The target is UPF0291 protein Desor_3215, from Eubacteriales.

Target sequence: MSISPIKLFIERINELSRKQRSIGLEEWEHAEQEALRQEYLTYIREQVKVSLSTMQAEESSPLQ

Starting nanobody, numbered sequentially along the chain: EVQLVESGGGLVKPGGSLRLSCAASGRTSSILMLAWFRQAPGKEREFVSAIGRFGSTRYADSVKGRFTISRDNAKNSLYLQMNSLRAEDTAVYYCAALYLANRGGRLVFYYYWGQGTLVTVSS

Here is the predicted structure of the unmutated complex.
């Protein structure tokens, strides 16, 4: 079983956040954190868009 | 995988400018972030600047306002415009890529590095 790419992003984002709260991040780790967060947000925006389209389709197609 | 090749280094006088390039080849679609690091003689490698896939940028405090990072996604190229150069900017400059790699069926984050290009700022 392969690990979902989104879970890998979440795990690394959380790891960096824990480090940030404890010993802080190096400048390049801040850049890495931002890059991973942007990838995660892009994924979430796409999932919300799909969910909204599904809801709109159900409301627009009443049963006869 | 990914290969990174830097170019554009050279000798320049203080106050001068240089533009560094980094050509990325191979499976570049999985590059999440491109960055410049540098290493002066006798010092540890230090972060210079980074640019994310969607254009966000970050700079080390020592180069803010003087250096500009950019990328050309169509050419898979990374650039560093270096203005107002100082003697302390003398270093080997490295291109680096944060890459989502497949290692034996497992996805991992991995950094690839170029071989570096020398920048010398001297009178």
């Amino acid at each position: 079983m392969s690990i979902s790419p989104i879970k890998l992003f979440i795990e690394r984002i959380n790891e960096l956040s824990r480090k940030q709260r404890s010993i802080g991040l190096e400048e390049w780790e801040h850049a890495e954190q931002e890059a991973l967060r942007q990838e995660y947000l892009t994924y979430i925006r796409e999932q919300v868009k799909v969910s909204l389209s599904t809801m709109q389709a159900e409301e627009s197609s009443p049963l006869q | 995988e990914v290969q990174l090749v830097e170019s554009g280094g050279g000798l320049v006088k203080p106050g001068g400018s240089l533009r560094l390039s980094c050509a990325a080849s191979g499976r570049t679609s999985s590059i999440l972030m491109l960055a410049w690091f540098r290493q002066a003689p006798g010092k540890e490698r230090e972060f210079v600047s980074a640019i994310g896939r969607f254009g966000s940028t970050r700079y080390a405090d020592s180069v803010k306002g003087r250096f500009t990072i950019s990328r050309d996604n169509a050419k898979n190229s990374l650039y560093l415009q270096m203005n107002s150069l100082r003697a302390e900017d003398t270093a080997v400059y490295y291109c680096a890529a944060l890459y989502l790699a497949n290692r034996g069926g497992r996805l991992v984050f991995y950094y690839y590095w170029g071989q570096g290009t020398l920048v010398t700022v001297s009178s």

All the structures and binding effects here are model predictions, so experiments could tell a different story.

## Round 1: F54H

We begin with F54H, in the binder's CDR2, and the modelled interaction gets stronger. The phenylalanine rests against target E39 and T42. Histidine keeps those contacts, adds hydrogen bonds to both residues, and also reaches target Q38. This is a polar patch, so a ring that can form hydrogen bonds probably suits it better than a purely hydrophobic one. We carry H54 forward in the running best.

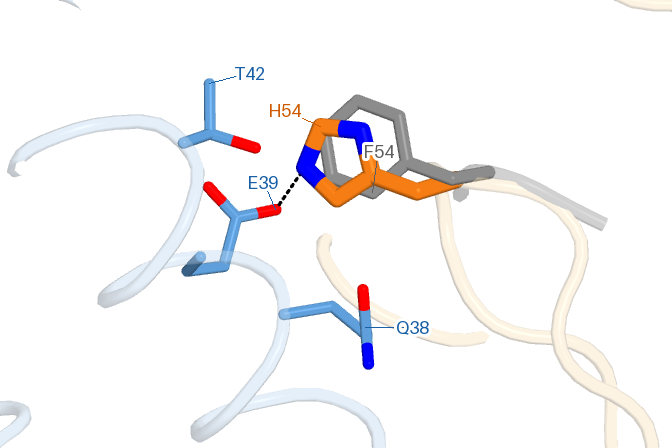
F54H beside target Q38, E39 and T42, with the old side chain in gray, the new one in orange and the target's residues in blue. Each close-up shows one of several predicted models, with close polar atoms joined by dashes; a bond that most other predictions lack is treated as absent in the text.

## Round 2: M33L

Next comes M33L, in CDR1, which ranks lower than the running best. Methionine lies along a target helix, touching A31, E32 and A35, while leucine reaches only the alanines. Elsewhere, binder Y111 loses its hydrogen bond to target E32, and binder H54 no longer presses against target E39. Leucine is also hydrophobic, so the likely issue is its shorter, branched shape. We keep methionine.

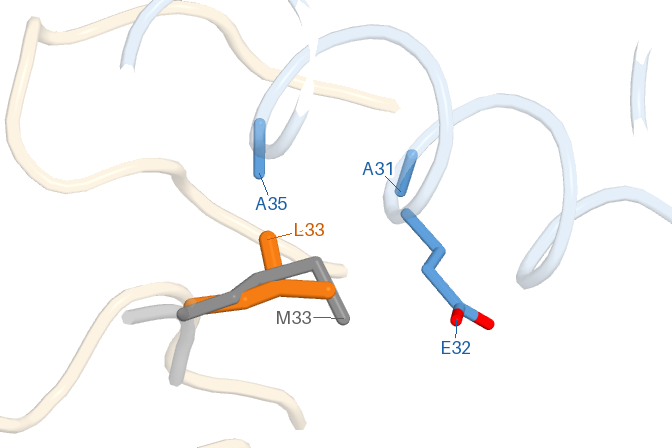
M33L with target A31, E32 and A35.

## Round 3: R58K

Back in CDR2, R58K is predicted to be neutral. Arginine forms a salt bridge with target E27 and leans on H30 and A31. Lysine retains only the A31 contact, although a backbone hydrogen bond appears between binder D61 and target E27. Perhaps that compensates, or perhaps the salt bridge contributes little. The running best keeps R58.

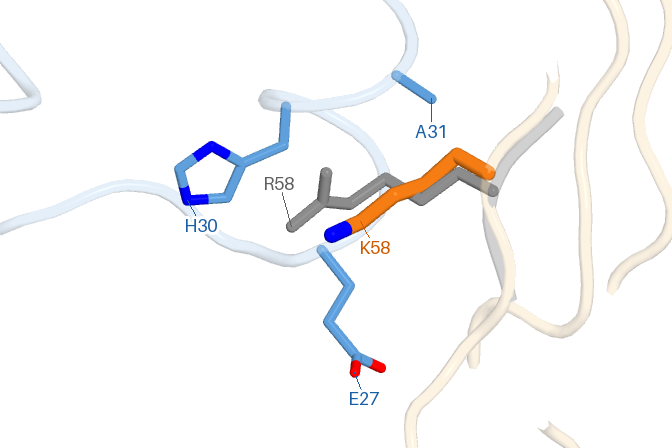
R58K beside target E27, H30 and A31.

## Round 4: L98Y

Now we move to CDR3 with L98Y, and predicted affinity is far lower. Leucine sits against target E32. With tyrosine, the binder cannot be placed reliably on the target, so we have no new contacts to read. One plausible explanation is that the larger, rigid ring needs more room than this spot offers. Leucine stays.

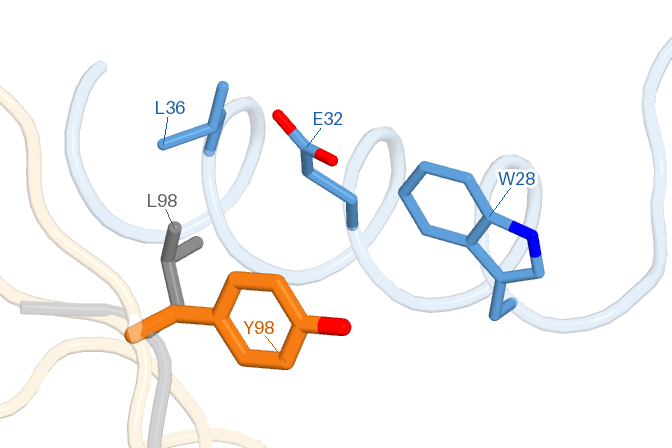
L98Y laid onto the earlier design's pose, with target W28, E32 and L36.

## Round 5: Y111A

With Y111A, also in CDR3, the modelled interaction gets much weaker. Notice what the tyrosine does: it lies against target W28 and makes a hydrogen bond to target E32. Alanine has neither the ring nor the hydroxyl. The variant yields no trustworthy arrangement of the complex, which suggests that Y111 helps anchor the binder, and we retain it.

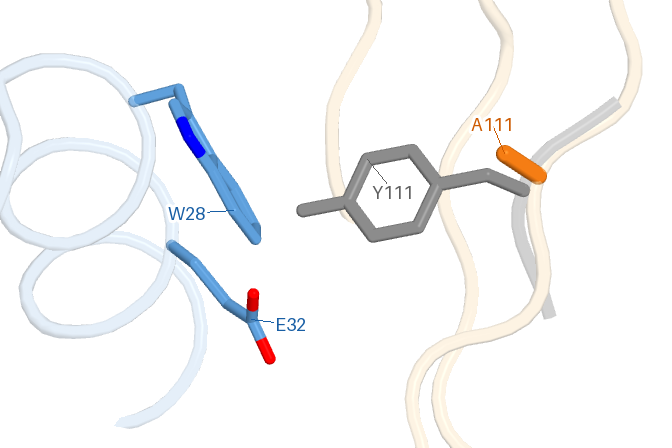
Y111A laid onto the earlier design's pose, with target W28 and E32.

## Round 6: M33F

What about an aromatic ring at binder position 33? M33F is predicted to be deleterious. Phenylalanine keeps methionine's contacts with target E32 and A35 but gives up A31, and binder H54 again loses its packing against target E39. A flat, stiff ring may follow the helix surface less well than a flexible chain. The change is set aside.

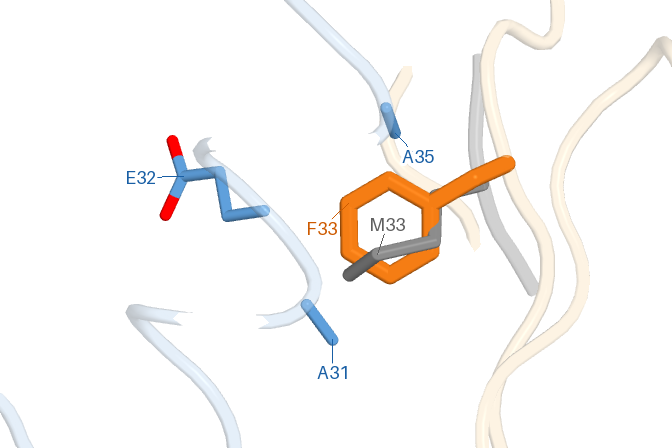
M33F alongside target A31, E32 and A35.

## Round 7: Y111N

Y111N puts a small polar residue in CDR3, and it ranks far lower. The binder's placement is too uncertain for us to describe new contacts. Asparagine can form hydrogen bonds, but it is probably too short to cover target W28 and reach target E32 as tyrosine does. The same lack of size would account for alanine. Y111 remains.

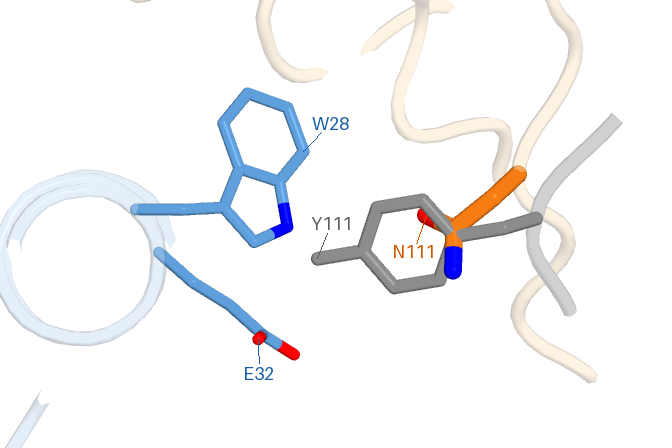
Y111N beside target W28 and E32.

## Round 8: M33E

Here M33E introduces a negative charge, and predicted affinity is much lower. No dependable bound structure emerges, so we reason from methionine's surroundings. Target A31 and A35 offer small nonpolar surfaces, and target E32 is itself negative. A carboxylate there would probably lose water while facing a like charge. We stay with methionine.

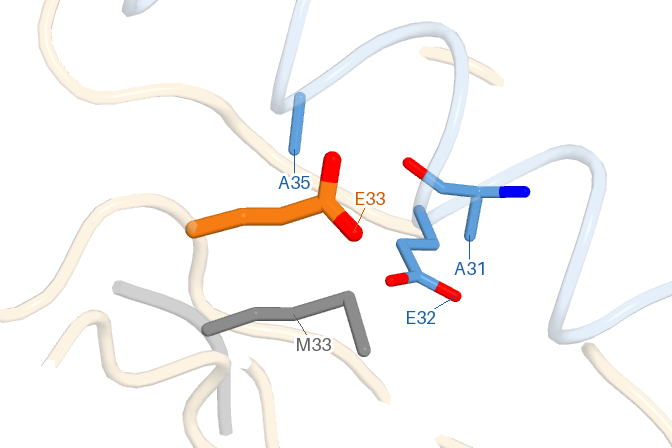
M33E with target A31, E32 and A35.

## Round 9: M33Y

With M33Y, the modelled interaction gets weaker. The contacts echo those of phenylalanine: target E32 and A35 are kept, target A31 is lost, and binder H54 stops resting against target E39. The hydroxyl apparently does not make up for an ill-fitting ring, and the running best is unchanged.

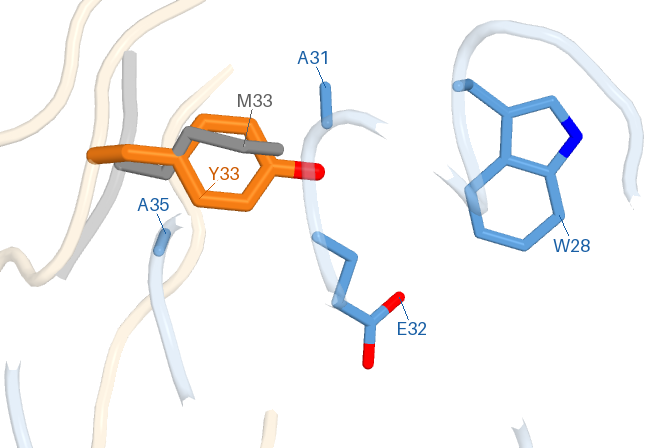
M33Y near target W28, A31, E32 and A35.

## Round 10: A50M

A50M enlarges a CDR2 side chain and is predicted to be deleterious. Alanine only grazes target A31, whereas methionine settles against both A31 and A35. But binder M33 already uses that surface, and it now loses contact with target E32. The methionines may be crowding each other, a reminder that added contact can come at a neighbor's expense. We keep A50.

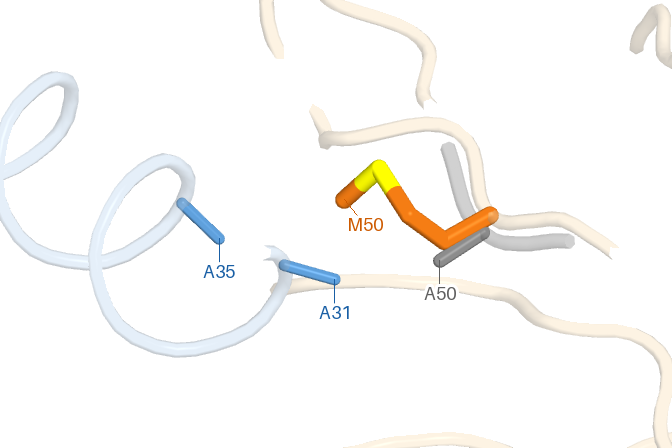
A50M beside target A31 and A35.

## Round 11: M33I

Next is M33I, and the design ranks far lower. Methionine's contacts with target A31, E32 and A35 give way to a complex too uncertain to interpret. Isoleucine is hydrophobic and similar in size, but it branches right beside the backbone. As with leucine and the rings, shape is the likely problem, and the change is dropped.

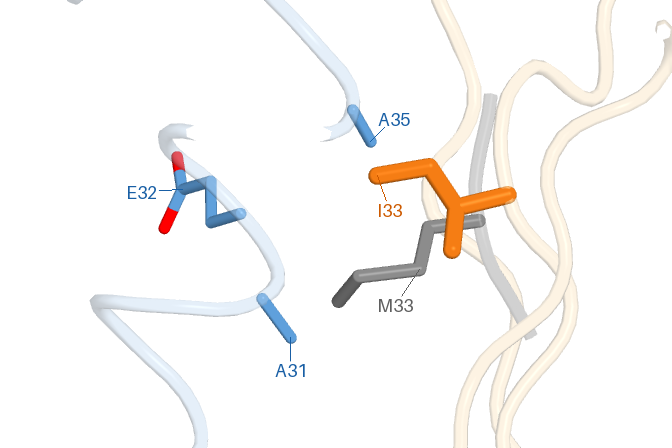
M33I with target A31, E32 and A35.

## Round 12: L32F

One position earlier in CDR1, L32F leaves predicted affinity about the same. Leucine touches target F9 and E39, and phenylalanine extends that to A35 and L36. Binder N102 also meets target L8, and binder D61 gains a backbone hydrogen bond with target E27.

Against those gains, binder M33 loses target A35, binder L107 loses target P5, and the salt bridge from binder R58 to target E27 goes. Binder R106 also comes close to target R12, another positive charge. The effects seem to cancel, so L32 stays.

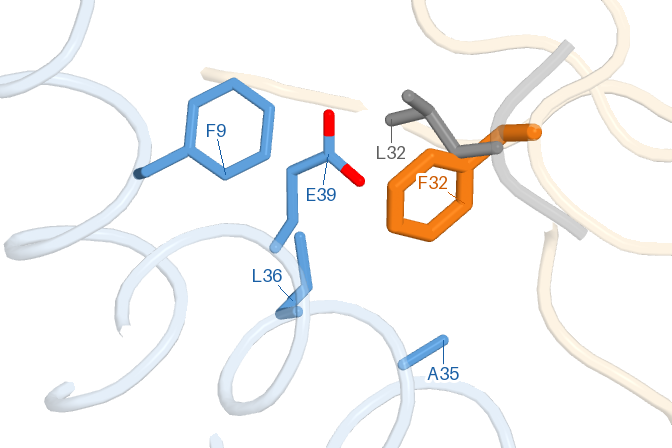
L32F among target F9, A35, L36 and E39.

## Round 13: G52Y

G52Y places a large ring in CDR2, and predicted affinity is higher. Glycine, with no side chain, only brushes target A35. Tyrosine spreads across target A31, E34, A35 and Q38 and forms a hydrogen bond to the backbone of A31. Binder S56 gains a hydrogen bond to target Q38, and binder Y111 now packs against target E32.

There is a trade: binder H54 loses its hydrogen bond to target E39 and its packing against E39 and T42. Filling the space along the helix appears to be worth more. Y52 joins H54 in the running best.

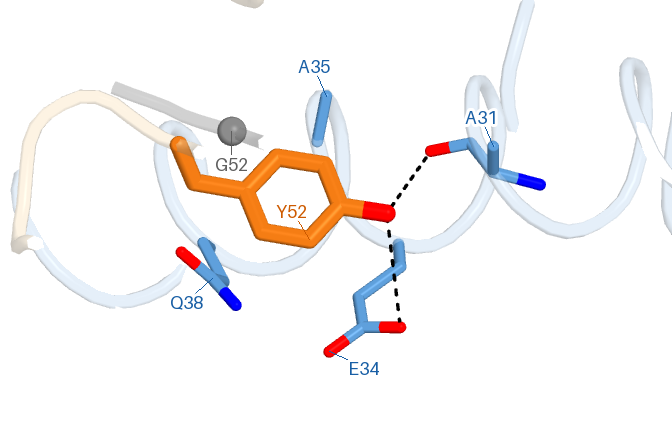
G52Y with target A31, E34, A35 and Q38.

## Round 14: R53G

Next door, R53G removes a side chain entirely and is predicted to be neutral. Arginine lies against target E39 and forms a salt bridge with it, while glycine makes only glancing contact with target Q38. Binder Y52 also loses its hydrogen bond to the target backbone. In return, binder R58 forms a salt bridge with target E27 and binder L98 meets target E32, which may balance the losses. We keep R53.

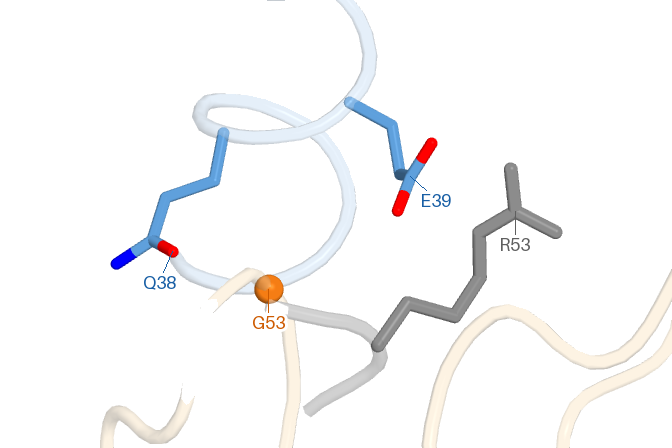
R53G beside target Q38 and E39.

## Round 15: F109L

In CDR3, F109L is predicted to be beneficial. Phenylalanine contacts target L8, F9, R12 and L36, and leucine keeps all of these except F9. Elsewhere, binder D61 is no longer close to the like charge of target E27. Leucine may fit this largely hydrophobic patch more comfortably, and reduced repulsion may help, but the contacts do not clearly explain the gain. L109 enters the running best.

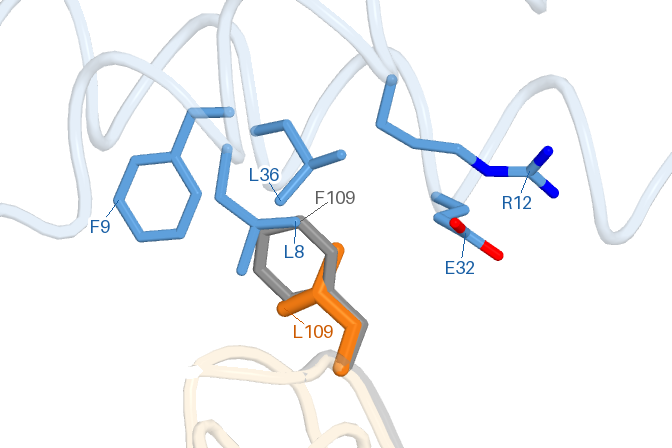
F109L among target L8, F9, R12, E32 and L36.

## Round 16: R58M

R58M takes a positive charge out of CDR2, and the design ranks about level with the running best. Methionine preserves arginine's contacts with target H30 and A31 and adds E34. Binder D61 gains a backbone hydrogen bond with target E27, but their negative charges also draw close. Together with the lysine result, this suggests that arginine is replaceable here. With no clear gain, R58 stays.

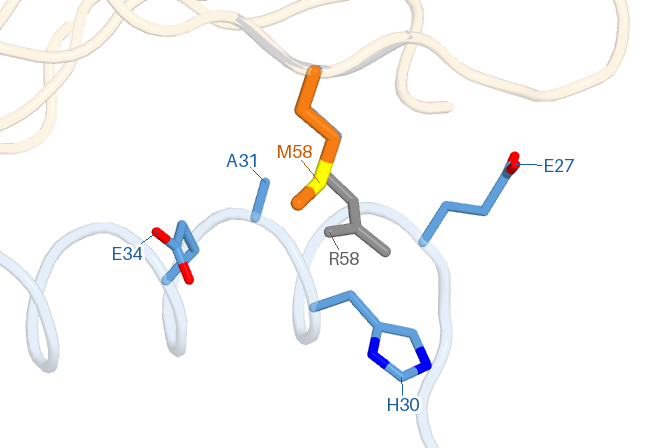
R58M with target E27, H30, A31 and E34.

## Round 17: M33L

We return to M33L, now with Y52 and L109 in the binder, and the modelled interaction gets much weaker. In this setting, methionine and leucine both touch target A31 and A35, so the contacts do not explain the drop. Binder Y52 now shares those alanines and might leave less room for a branched chain. Methionine is retained.

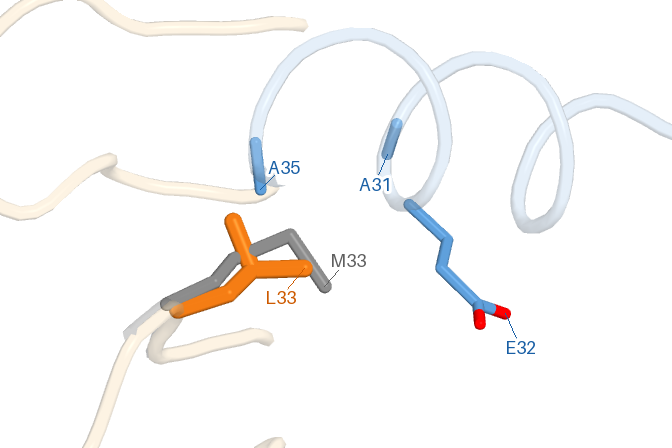
M33L beside target A31, E32 and A35.

## The overall best

The best design carries F54H, G52Y and F109L. It ranks far higher than the starting nanobody, and its interface is predicted with moderate confidence.

Final sequence: EVQLVESGGGLVKPGGSLRLSCAASGRTSSILMLAWFRQAPGKEREFVSAIYRHGSTRYADSVKGRFTISRDNAKNSLYLQMNSLRAEDTAVYYCAALYLANRGGRLVLYYYWGQGTLVTVSS

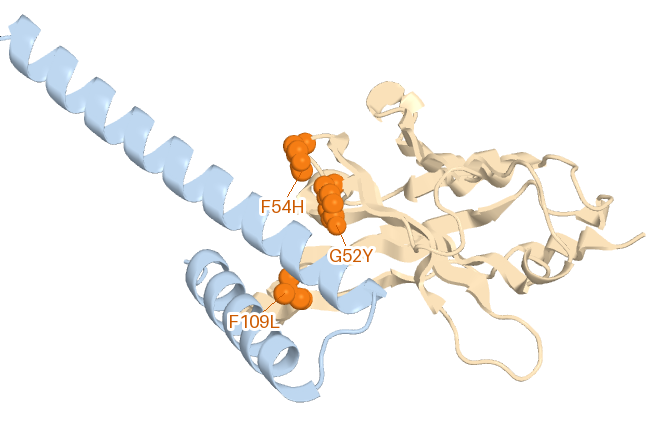
The whole final complex, with the target in pale blue, the binder in pale orange and the side chains changed by F54H, G52Y and F109L as orange spheres.

So what does this target want from a binder? The predictions favor close coverage of its helical face from E27 to E39. Over target A31 and A35, they favor methionine at binder position 33, probably because it is flexible, unbranched and uncharged, together with tyrosine at 52. Beside these, the polar binder residues H54 and S56 supply hydrogen bonds to target Q38.

Target W28 meets the binder's aromatic framework residues F37 and F47 as well as Y111, where the predictions favor tyrosine with its hydrogen bond to target E32. At the patch formed by target L8, R12 and L36, they prefer leucine to phenylalanine at binder position 109. Binder L32, L100 and L107 extend the hydrophobic cover across target I3, P5 and F9.

There is more latitude at binder positions 32, 53 and 58, where the changes tried are predicted to be neutral even when a salt bridge is lost. What the predictions disfavor on the binder is a branched, aromatic or acidic residue at 33, a small one at 111, and the added bulk of methionine at 50 or tyrosine at 98.